Editing a minibinder against a transporter associated domain

The target is a transporter associated domain-containing protein from Gammaproteobacteria.

Target sequence: EVEPIRQLSRHTYAVSALTDIEKFNAFFATEFTDEEVDTFGGLVMQAFGHLPQRGEQIEFEQMDVKVTSADNRRLIQLRVTVSDEQLERMESRLVEAEEE

Starting binder sequence: SQAEMDRAFLQTPAGKILQALLAENGGNLEAVEEILLNMYDAEKEPPTADDIVQMIRIVDRLKQ

Backbone model:
Amino acid sequence: EVEPIRQLSRHTYAVSALTDIEKFNAFFATEFTDEEVDTFGGLVMQAFGHLPQRGEQIEFEQMDVKVTSADNRRLIQLRVTVSDEQLERMESRLVEAEEE
Amino acid sequence: SQAEMDRAFLQTPAGKILQALLAENGGNLEAVEEILLNMYDAEKEPPTADDIVQMIRIVDRLKQ
């Protein structure tokens, strides 16, 4: 019932920190991998180099990622903003998948 | 139709909040969108998260 990736506007998405990297990649047409973390929140935390607080923002692989919810132990919710170029990749990947 | 659903939503309490925001910001769609995104992040109800998303989508349609 709770959707891990929810579109808020054309370029902006609410993303659960617990979203599997594979699911994130399929949705956003990215190719992130990591040997130690399984979630997008884990990747984001590695990029910050520390546990960020609500309101902190970082550019992660050409996407803007803002921490919208966190507690003192973990990230909970993120806001991801994508460029027009990213949207085009997402649309192209979807069309190719449906043609097969 | 989507236009009929939007008009109905605008008559709800959440829809009236959206209209007040638009009026307060001189119809600046980008300013209103940023306010709505911050409201969504704050997780305070009312309006509900679903209502805020519907407000954002209405603003987004107005940009087009």
């Amino acid at each position: 019932e709770v959707e891990p990736i929810r579109q808020l506007s054309r370029h902006t998405y609410a993303v659960s920190a617990l979203t599997d990297i594979e699911k994130f990649n399929a949705f956003f047409a990215t190719e992130f991998t990591d040997e130690e973390v399984d979630t997008f929140g884990g990747l984001v935390m590695q990029a910050f180099g520390h546990l960020p607080q609500r309101g902190e923002q970082i550019e992660f692989e050409q996407m803007d990622v803002k921490v919208t919810s966190a507690d003192n132990r973990r990230l909970i919710q993120l806001r991801v903003t994508v460029s027009d170029e990213q949207l085009e990749r997402m649309e192209s990947r979807l069309v190719e998948a449906e043609e097969e | 139709s989507q236009a009929e659903m939007d008009r109905a939503f605008l008559q709800t309490p959440a829809g009236k909040i959206l209209q007040a925001l638009l009026a307060e910001n001189g119809g600046n769609l980008e300013a209103v969108e940023e306010i709505l995104l911050n409201m969504y992040d704050a997780e305070k109800e009312p309006p509900t998260a679903d209502d805020i998303v519907q407000m954002i989508r209405i603003v987004d349609r107005l940009k087009q």

Every structure and every change in binding described here is computed, not measured.

The first design is Y40F+A42E, both in helix 3 of the binder. Predicted affinity: a decline from the starting binder, which remains the baseline. Before the edits, Y40 rests against the target's strand residues L8 and A14, and A42 grazes R54 in a target loop. The edited binder cannot be placed reliably on the target, so its contacts are unknown, and this design alone cannot tell us which edit is responsible.

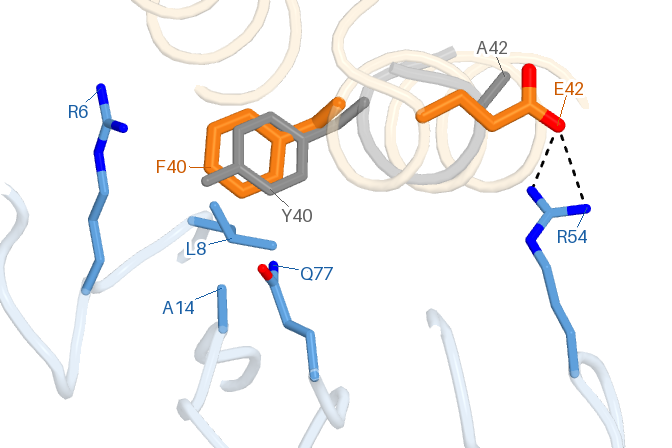
Y40F+A42E with target residues R6, L8, A14, R54 and Q77, showing old side chains in gray, new ones in orange and the target's in blue. Dashes in these pictures mark polar contacts in a single prediction; the discussion ignores those that don't recur across predictions.

I56L, in helix 4, is evaluated next, and the predicted effect on binding is favorable. Isoleucine lies against target L8 and S9, whereas leucine keeps only L8. Elsewhere, binder L37 gains packing against target T12, and binder R57 loses both a hydrogen bond to the backbone of target Q7 and its closeness to the like-charged target R6. Moving the side chain's branch one carbon outward may let the helices settle better on the strands. I56L joins the baseline.

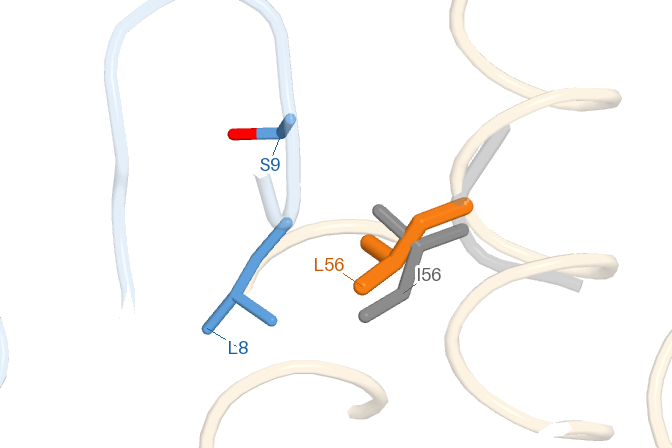
I56L beside target residues L8 and S9.

Y40F now comes alone, and basically it pushes predicted binding downward. Phenylalanine covers target L8 and A14 as tyrosine does, so the contacts do not explain the loss. The two side chains differ only by a hydroxyl, which suggests that this group matters even without an identified hydrogen bond to the target.

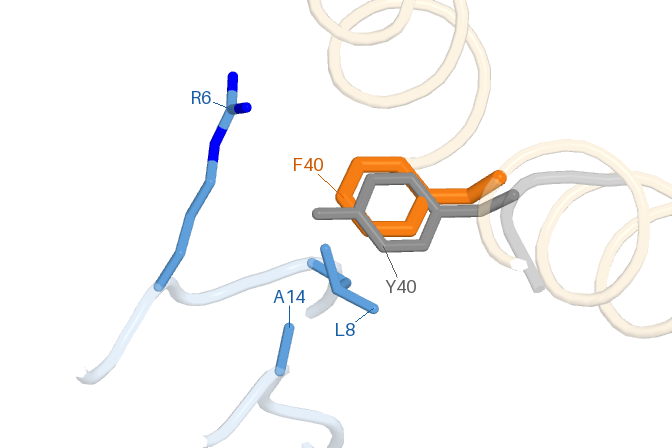
Y40F with target residues R6, L8 and A14.

The binder with N38Y+D60L is predicted to underperform the baseline by a wide margin. N38, in helix 3, only brushes target K66 and R79, while D60, in helix 4, sits against target S9 and hydrogen bonds to the backbone of target R10. No dependable complex emerges after the edits. Leucine's side chain cannot make that hydrogen bond, and tyrosine may crowd its neighbors, but the two effects cannot be separated.

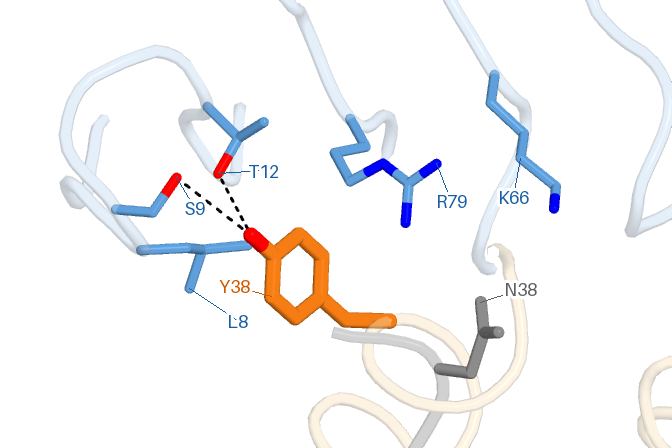
The N38Y edit with target residues L8, S9, T12, K66 and R79.

Benchmarked against the baseline, the D41P design ranks far lower for predicted binding. From helix 3, D41 forms salt bridges with target K66 and R79, leans on target T68 and shares a backbone hydrogen bond with target R54. How the proline design would sit is uncertain. Proline removes the negative charge facing this basic patch and also tends to distort helices, so either could be behind the drop.

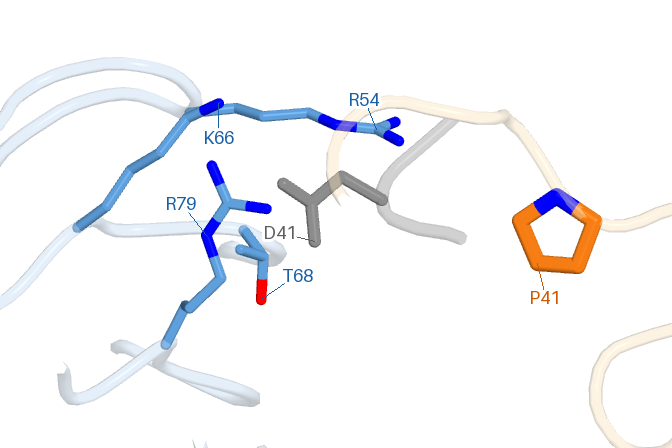
D41P laid onto the earlier design's pose, with target residues R54, K66, T68 and R79.

Predicted affinity for D60E: no real departure from the baseline, which keeps aspartate. The longer glutamate only skims target R10, giving up the hydrogen bond to that loop's backbone and the packing on target S9. Binder E33 also loses its hydrogen bond to target S9. These polar contacts seem to contribute little overall, perhaps because water can replace them.

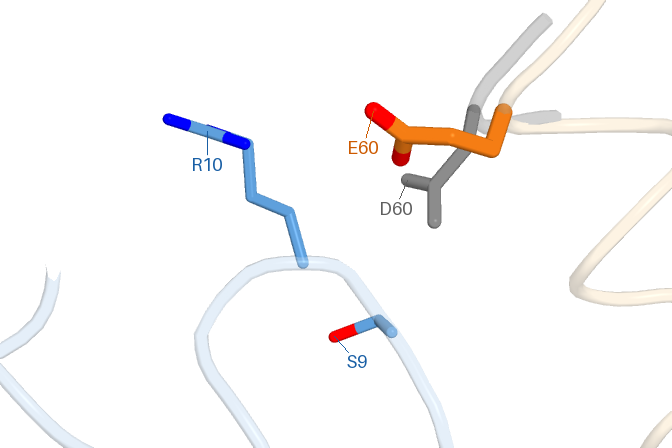
D60E beside target residues S9 and R10.

When L37S is evaluated, the predicted effect on binding is strongly unfavorable. L37, in helix 3, nestles among target L8, T12 and R79 and makes a backbone hydrogen bond with that arginine. With serine, the binder finds no well-defined position. A small polar side chain probably cannot cover the nonpolar surface here, which can include threonine's methyl group and arginine's carbon chain.

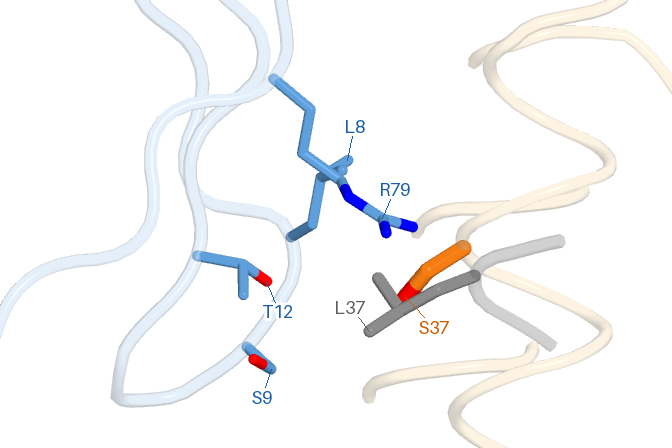
L37S with target residues L8, S9, T12 and R79.

Put simply, L56Q pushes predicted binding sharply downward. The baseline's leucine reaches from helix 4 onto target L8, while the glutamine design gives no trustworthy arrangement to inspect. Burying an amide without a hydrogen-bonding partner is costly, which may be why both leucine and isoleucine do better at this position.

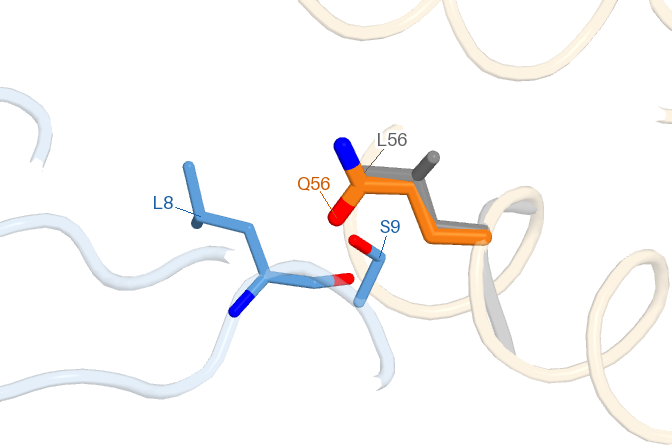
L56Q laid onto the earlier design's pose, with target residues L8 and S9.

The binder with E34L, in helix 3, is expected to bind less well than the baseline. Glutamate makes only glancing contact with target R79, and leucine makes no lasting contact with the target. Opposite charges attract over a distance, so an acid near a basic patch may help even when it hardly touches it.

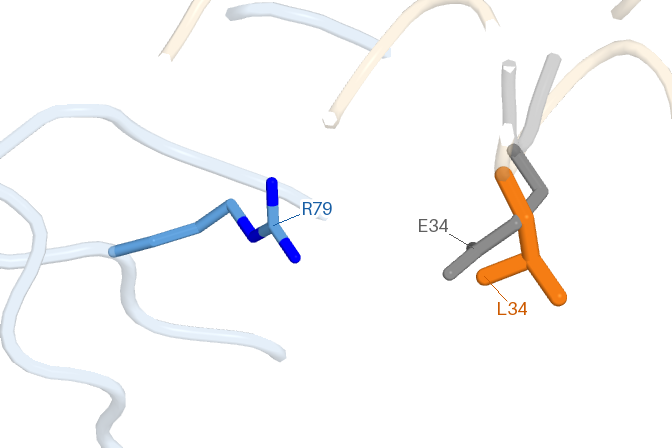
E34L near target residue R79.

Set against the baseline, the D50A design ranks about equally for predicted binding, and the edit is not kept. D50, in helix 4, forms a salt bridge with target R6, whereas alanine has no consistent target partner. The bridge appears dispensable, possibly because its attraction only just repays the cost of pulling water away from the charges.

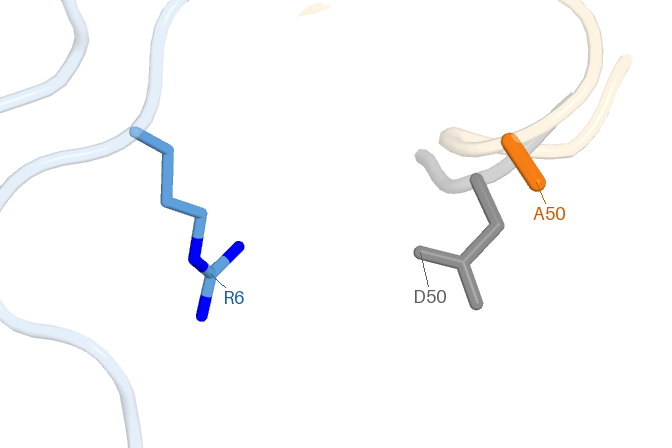
D50A near target residue R6.

Predicted affinity for N38M+D50E: a large decline from the baseline. E50 preserves the salt bridge with target R6, but M38 loses asparagine's light contact with target K66 and R79, and binder L37 comes away from target T12. Both designs that replace N38 fare badly, hinting that a small polar residue suits this spot, although neither tests that edit alone.

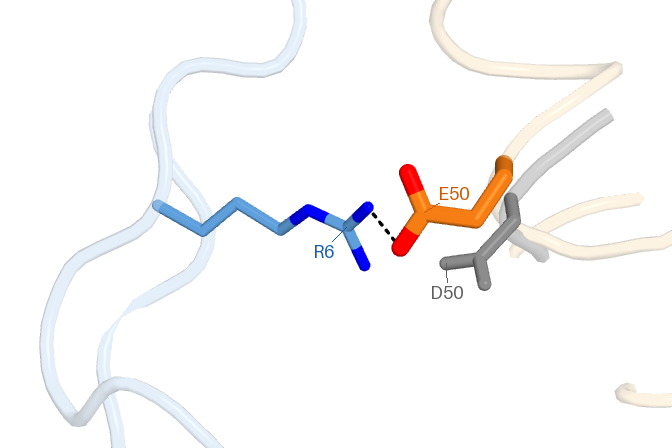
The D50E edit with target residue R6.

Y40T is assessed for its effect on binding, and the computed call is strongly unfavorable. Tyrosine's ring spans target L8 and A14, but with threonine the complex is too uncertain to assign contacts. Threonine is probably too short to cover that surface, and its branching near the backbone suits helices poorly. A hydroxyl without the ring is evidently not enough.

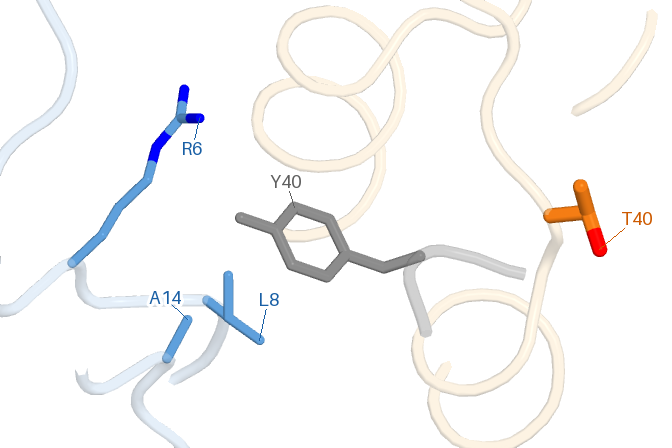
Y40T laid onto the earlier design's pose, with target residues R6, L8 and A14.

Basically, I17V+L36T pushes predicted binding upward, and both edits join I56L in the baseline. Neither position 17, in helix 2, nor position 36, in helix 3, holds a contact with the target before or after, so the contacts offer no explanation. The smaller side chains might adjust how the binder's own helices fit together, but neither edit can be credited separately.

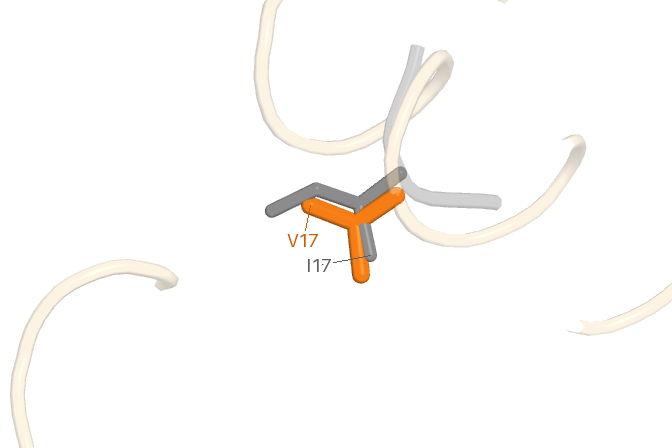
The I17V edit, with no target residue close enough to draw.

The binder with L37Q is predicted to fall far short of this new baseline. Leucine still fits against target L8, T12 and R79, whereas the glutamine design has no convincing placement. Glutamine is much closer to leucine in size than serine is, so the shared decline points to a need for nonpolar character as well as bulk.

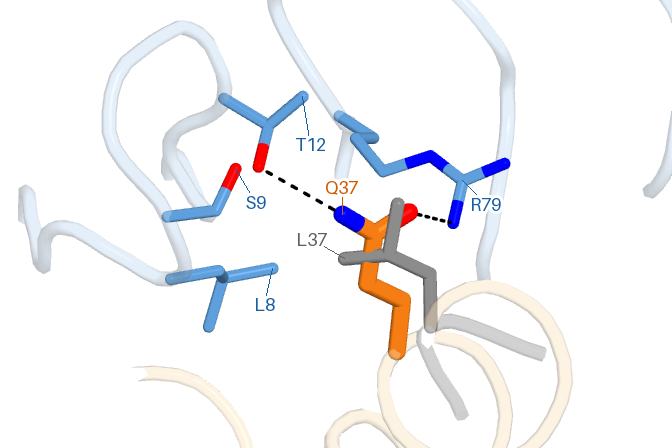
L37Q with target residues L8, S9, T12 and R79.

Compared with the baseline, the L37F design ranks far lower for predicted binding. Like leucine, the ring meets target L8, T12 and R79, and binder E34 even gains a salt bridge with target K66. However, target S9 loses its hydrogen bond with binder E33 and its packing with binder D60, and the backbone hydrogen bond between binder D41 and target R54 disappears. The larger, flat side chain may shift the whole binder, which suggests that shape matters here too.

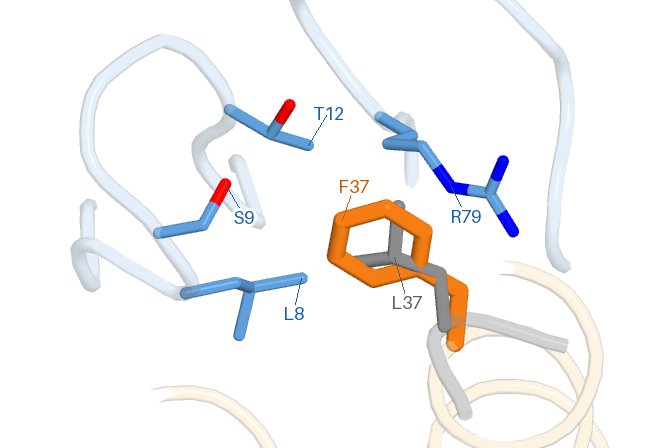
L37F with target residues L8, S9, T12 and R79.

Predicted affinity for Y40F, now made on the baseline containing I17V+L36T: a large decline. This time phenylalanine keeps tyrosine's packing against target L8 but loses target A14. The reduced coverage may contribute to the steeper drop, and the preference for tyrosine holds in both backgrounds.

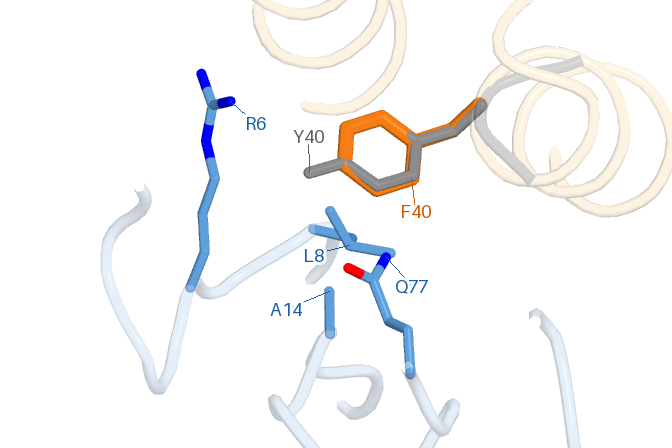
Y40F with target residues R6, L8, A14 and Q77.

D41E is evaluated, and the predicted effect on binding is favorable, so it enters the baseline. Just before the edit, D41 has a salt bridge with target R79, packing with target T68 and a backbone hydrogen bond with target R54. Glutamate gives up that hydrogen bond but keeps the rest and adds a salt bridge with target K66. Its extra methylene plausibly helps it reach both positive charges. Binder Y40 loses target A14 here, so that contact does not seem essential in itself.

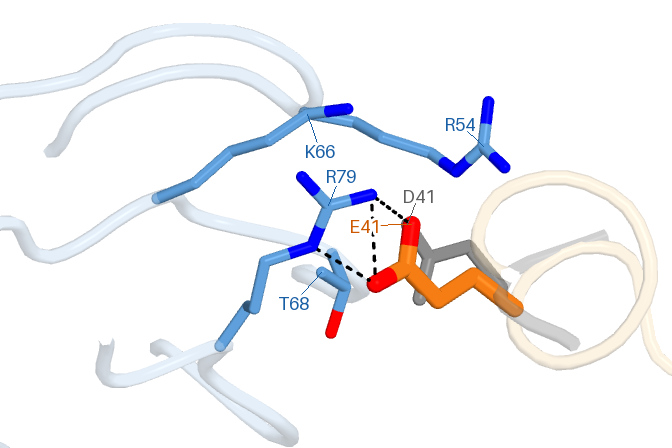
D41E with target residues R54, K66, T68 and R79.

In short, V53F, in helix 4, pushes predicted binding downward, and valine stays. Valine lightly touches target R6, Q7 and L8, while phenylalanine presses against target R6 and L8. Binder E34 gains a salt bridge with target K66, and binder D50 loses its bridge with target R6. Since D50A loses that same bridge at no clear cost, the likelier cause is that the bulky ring disturbs how the helix sits.

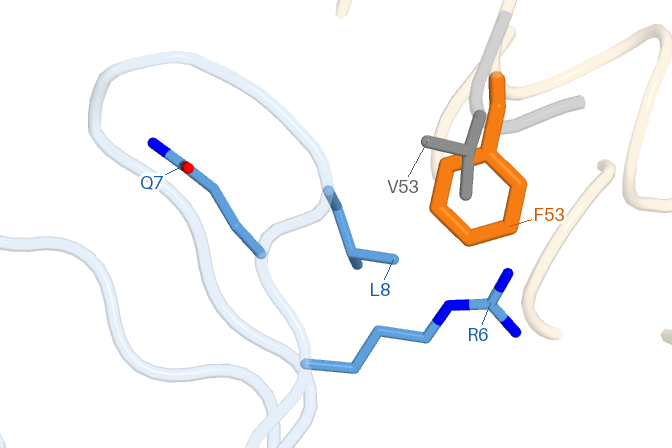
V53F with target residues R6, Q7 and L8.

The best design overall carries I17V+L36T+D41E+I56L. It is predicted to bind far better than the starting binder, and its interface is modelled with confidence.

Final binder sequence: SQAEMDRAFLQTPAGKVLQALLAENGGNLEAVEEITLNMYEAEKEPPTADDIVQMLRIVDRLKQ

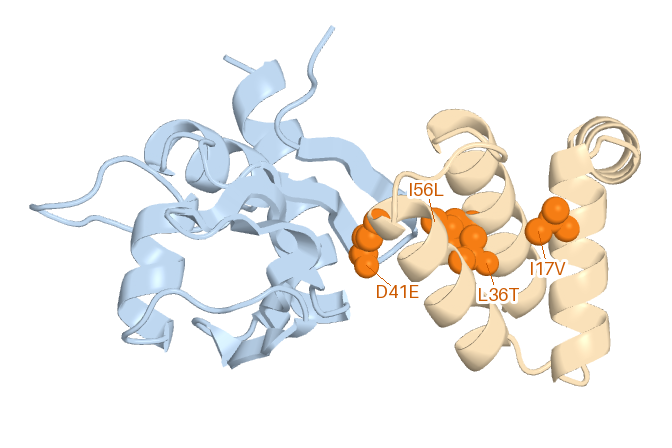
The whole final complex, with the target in pale blue, the binder in pale orange and side chains that differ from the start as orange spheres.

The predictions favor a binder whose helices 3 and 4 cover target L8 with well-fitted side chains. That means leucine at binder position 37, where it also meets target T12 and R79, tyrosine at 40 and leucine at 56. Beside this nonpolar center, they favor glutamate at binder position 41, pairing with target K66 and R79 and resting on target T68. In the final complex, binder E34 adds a salt bridge to target R79 and binder N38 hydrogen bonds to target K66 and R79, so acidic and small polar side chains appear to suit this patch.

The predictions are more tolerant at binder D50, facing target R6, and binder D60, facing target S9 and R10, where alanine and glutamate respectively change little. Binder E33 hydrogen bonds to target S9 but is never edited, and binder V17 and T36 are supported only as a pair. What the predictions disfavor in the binder is a polar side chain at 37 or 56, phenylalanine at 37 or 53, phenylalanine or threonine in place of Y40, proline at 41, and leucine in place of the acid at 34.